Side-chain replacements in a minibinder against a polysaccharide deacetylase

The target was a polysaccharide deacetylase from the Bacteroidota/Chlorobiota group, possibly one domain of it: MINSYSNYIRLFRFPYLKEGNTQGKVDSIRQFLKEKKYKNGHVTIDASDWYIDSRLRKRLKENSDANIEGFKNFYLQHIFERATFYENLSYKMTGRHINHTLLLHHNLTAALFLDDLIQMFKEKGWNIIPAEEAYKDPIFNKSPNHAGESLIWALAKDSGDFEEILRYPAEDSRYEKNKMDHLGL

The starting minibinder had 63 residues: LNLANIDPDSDDWDKLEEEIDFDGYTVSRFRYFSDGAAIVIFRYKNKETGESYYELLVFLQRR

At the site, the binder's fourth strand formed backbone hydrogen bonds with two target segments, around H100 to H106 and N127 to I129. Its first three strands met a target loop running from Y8 to K18. All structures here were computed, so every effect on binding is a prediction rather than a measurement.

Trial 1 made R31Q and L60S in the starting design, and the variant was predicted to bind more weakly. Binder L60 had nestled against target L102, F121 and W126. Serine kept the backbone bond to target H100 but gave up that hydrophobic contact, while Q31 only grazed target Y8, where arginine had rested. Either loss could have mattered, and the start remained the current lead.

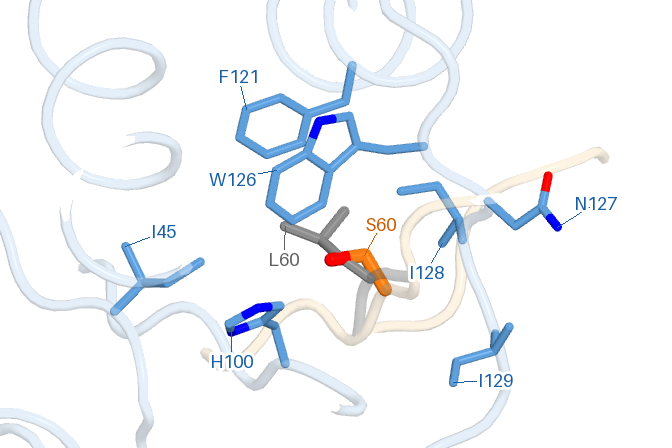
L60S near target H100, F121 and W126, with the old side chain gray, the new one orange and target residues blue. Throughout, dashed lines are the polar contacts of just the one model drawn; the text follows the consensus of the predictions, so the two can differ.

Trial 2 paired L3Y with F59Y and left predicted binding essentially unchanged. Binder Y3 lay against target L114, as leucine had. Binder Y59 lost target P130 but retained T101, I129, A131, A134 and Y135, suggesting that another aromatic ring could fill that space. Neither replacement was kept.

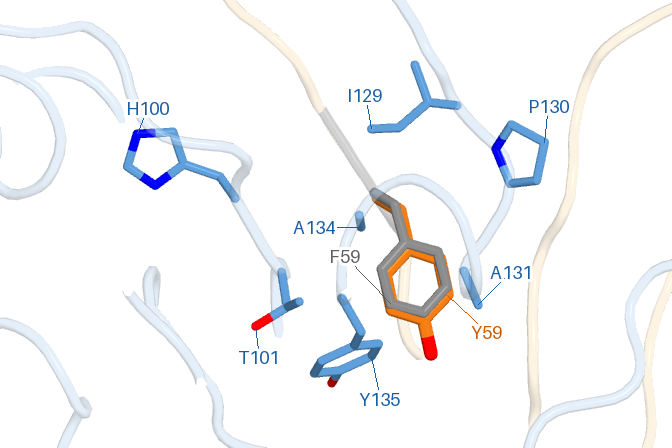
F59Y among target T101, I129, A134 and Y135.

With L60R, in trial 3, the design was far less likely to bind, by the model. No reliable placement of the binder emerged, so there were no new contacts to interpret. Leucine had occupied a hydrophobic patch on the target, where burying a charge would probably be costly. Leucine stayed.

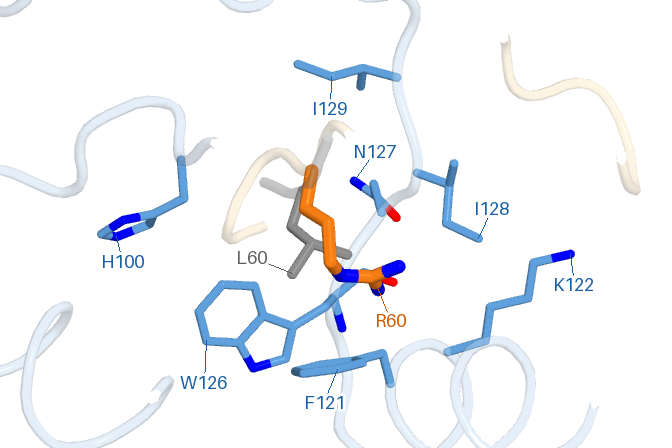
L60R beside target H100, F121 and W126.

Trial 4 introduced Y53H, and the modelled interface held about level. Tyrosine had leaned on target Y16 and hydrogen-bonded to its backbone, whereas histidine merely brushed target P15. Those tyrosine contacts apparently contributed little on balance. The current lead was unchanged.

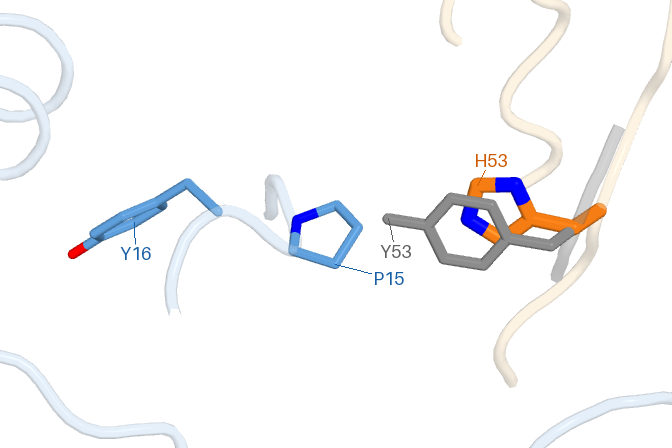
Y53H next to target P15 and Y16.

Trial 5 combined V27I and A38S, giving a design predicted to bind more tightly. On the binder's second strand, the larger isoleucine reached target F14 as well as F12. On the third, serine exchanged alanine's contact with target P130 for a hydrogen bond to the backbone of A131. Binder R31 also gained a salt bridge to target E132. Extra hydrophobic contact and new polar bonds were both plausible contributors, and the two replacements entered the current lead together.

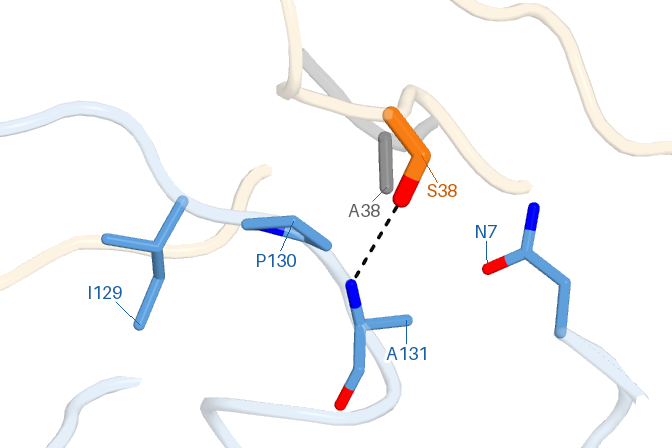
A38S alongside target I129, P130 and A131.

In trial 6, L56H made the modelled interface deteriorate. This fourth-strand leucine had touched target L104, H105, H106 and L114. Histidine preserved the backbone pairing and added a hydrogen bond to H106, but lost H105 and L114. The polar bond seemingly could not repay the lost nonpolar contact, and the replacement was dropped.

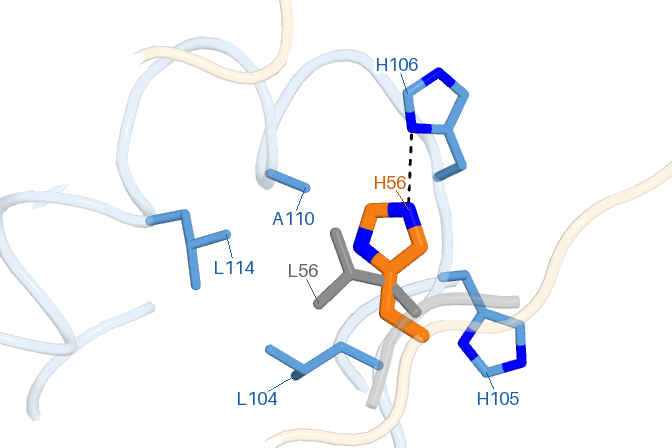
L56H with target L104, H105, H106 and L114.

Trial 7 tested R29Q, which was more likely to bind, by the model. On the second strand, glutamine kept arginine's hydrogen bond to the backbone of target L11 and lost the one to Y8. Elsewhere, binder F22 and Y25 gained contact with target P15, although binder I27 lost target F14. A shorter, neutral hydrogen-bond donor may have suited this loop, but the contacts did not settle the reason. R29Q was carried forward.

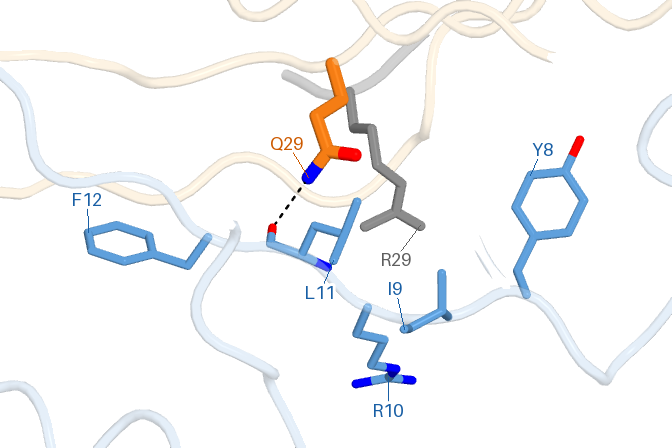
R29Q along the target loop from Y8 to F12.

Trial 8, F59R, was predicted to bind far more weakly. Arginine maintained the backbone bond to target I129 and still reached T101, A131 and A134, but lost P130 and Y135. Since tyrosine had been tolerated without P130, the likelier problems were a charge in largely nonpolar surroundings and the missing ring against Y135. The current lead kept phenylalanine.

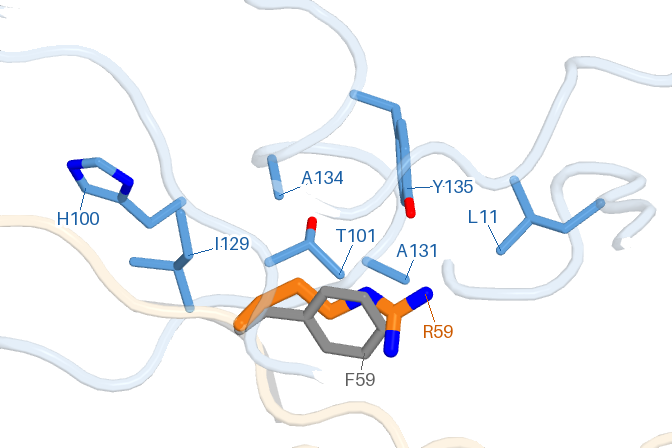
F59R among target T101, I129, A131, A134 and Y135.

S38M, in trial 9, made no appreciable difference to predicted binding. Methionine rested against target A131 instead of hydrogen-bonding to its backbone, and binder V40 gained contact with target L11. Serine's hydrogen bond therefore looked replaceable, perhaps by nonpolar contact, though serine was retained.

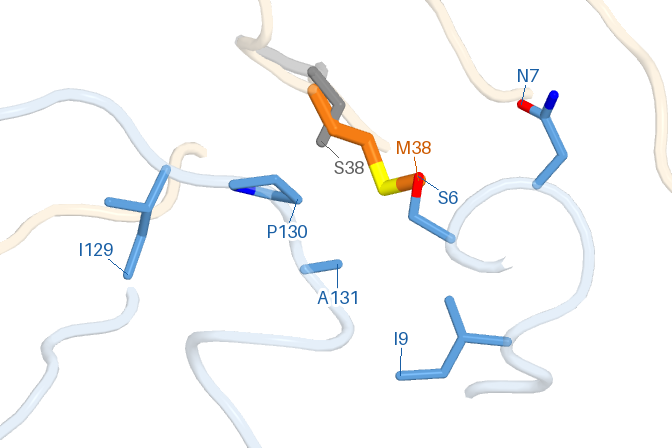
S38M near target N7, P130 and A131.

After R62K in trial 10, the design was about as likely to bind, by the model. At the end of the fourth strand, lysine still lay along target E87 and W126 but no longer met H97. Either long, positive side chain seemed adequate, and arginine stayed.

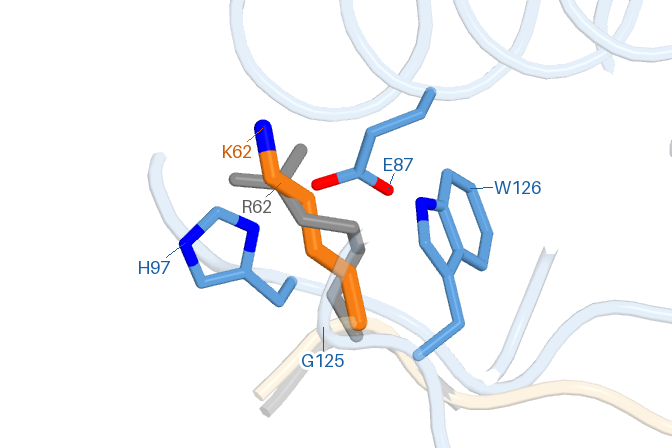
R62K beside target E87, H97 and W126.

Trial 11 made Y44F, and the modelled interface neither improved nor deteriorated noticeably. Removing this third-strand hydroxyl removed a hydrogen bond to the backbone of target R13, while the ring sat against R13 and P15. The ring appeared sufficient, but the replacement was not adopted.

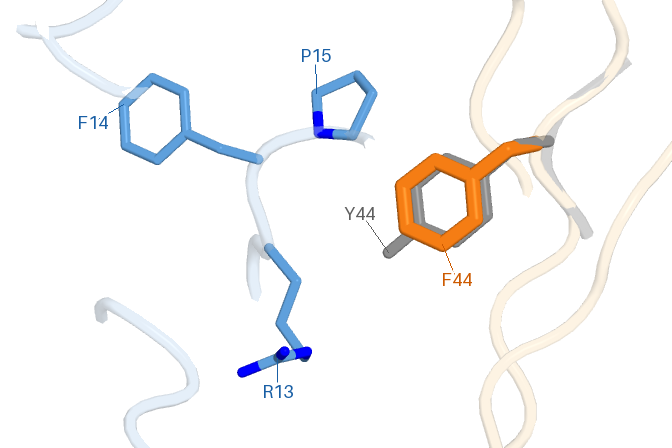
Y44F with target R13, F14 and P15.

Trial 12 brought E18D and Q29D together, and the modelled interface deteriorated sharply. Binder E18, in a loop, had formed a salt bridge with target R10 and a hydrogen bond with Y38, while binder Q29 had bonded to the backbone of target L11. Neither aspartate held a stable contact, and the binder shifted. Aspartate has less reach than either residue, and it cannot donate a side-chain hydrogen bond as arginine and glutamine can. The two effects could not be separated, and both replacements were discarded.

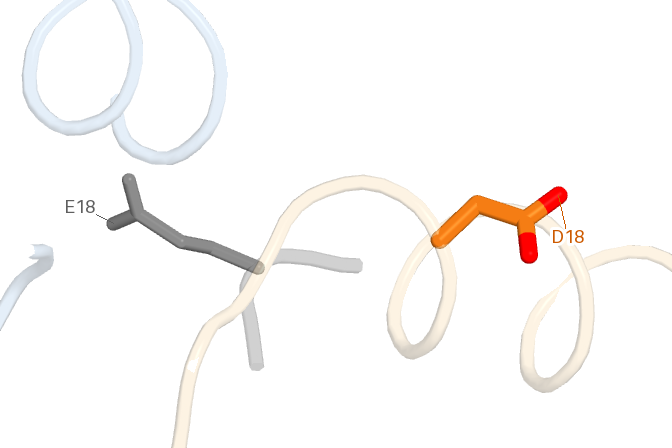
E18D, with the earlier binder superimposed on the new model and no target residue near enough to draw.

In trial 13, I27D left the design far less likely to bind, by the model. Aspartate still touched target F12, but a carboxylate is a poor substitute for valine or isoleucine against an aromatic ring, and stripping away its water was probably costly. Binder I6 also lost its hold on target H106. Isoleucine remained.

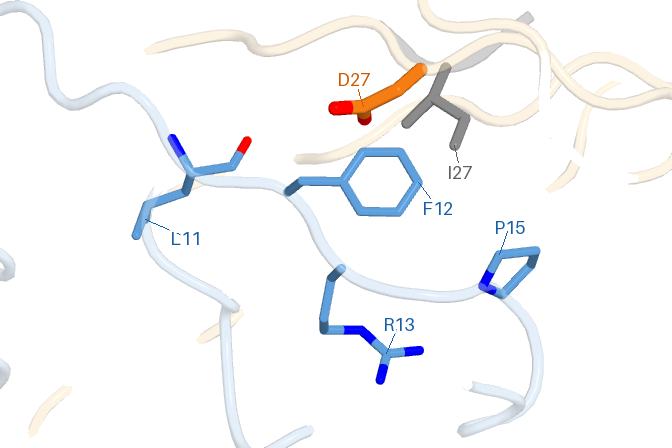
I27D near target L11, F12, R13 and P15.

Trial 14 joined D23F to F42H, and the pair was predicted to bind more weakly. Binder loop position 23 traded a salt bridge with target K25 for contact with S28 and I29. On the third strand, histidine scarcely reached the target, where phenylalanine had covered L11, F12 and R13. The lost charge pair, the lost hydrophobic cover or both may have been responsible. The current lead took neither.

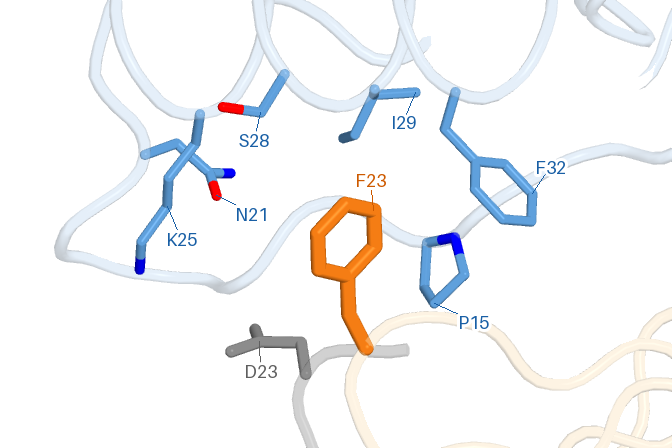
D23F beside target K25, S28 and I29.

With A37G, in trial 15, the modelled interface improved. Third-strand alanine had rested on target I128, which glycine only skimmed. However, neighboring binder S38 gained a backbone-to-backbone hydrogen bond with target I129, and binder D23 gained a salt bridge with target K18. Removing the methyl group may have let the strand settle into that pairing. A37G joined the current lead.

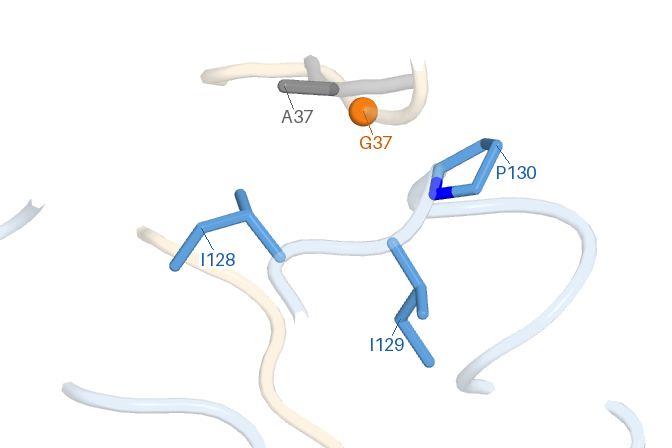
A37G alongside target I128, I129 and P130.

Trial 16 combined Q29M with Q61W, and predicted binding stayed much the same. Methionine touched target L11 without glutamine's hydrogen bond. Tryptophan lay against target N99 instead of hydrogen-bonding to it, and preserved the backbone pairing with N127. Neither side-chain bond seemed indispensable, although opposing effects could have cancelled. Neither replacement was kept.

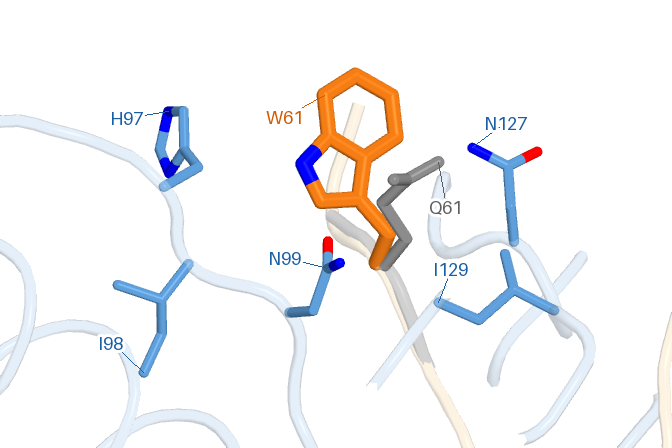
Q61W near target N99, N127 and I129.

The best design overall came from trial 15 and carried V27I, R29Q, A37G and A38S. It was predicted to bind far more tightly than the start, with a confidently modelled interface.

Its sequence was: LNLANIDPDSDDWDKLEEEIDFDGYTISQFRYFSDGGSIVIFRYKNKETGESYYELLVFLQRR

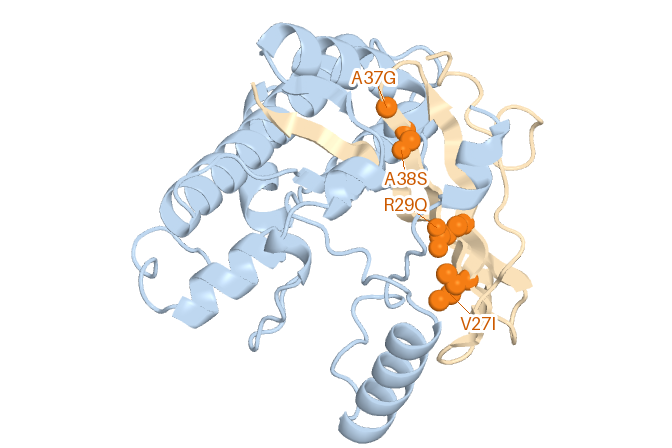
The whole final complex, with the target pale blue, the binder pale orange and side chains that differ from the start as orange spheres.

The predictions favored a binder whose fourth strand paired with the target backbone and presented hydrophobic side chains: leucine at 56 against target L114, an aromatic ring at 59 against target Y135, and leucine at 60 against target F121 and W126. Polar or charged replacements there fared worse, even when the backbone bonds survived.

Toward the target's Y8 to K18 loop, they favored an aliphatic residue at binder position 27 and an uncharged side chain of some length at 29. Glycine was favored at 37, with serine or methionine acceptable at 38, and positions 44, 53 and 62 tolerated related side chains. Binder E18, D23 and F42 looked worth preserving, though each was changed only as part of a pair. The clearest thing to avoid was a charge against the target's hydrophobic surfaces, at binder positions 27, 59 and 60.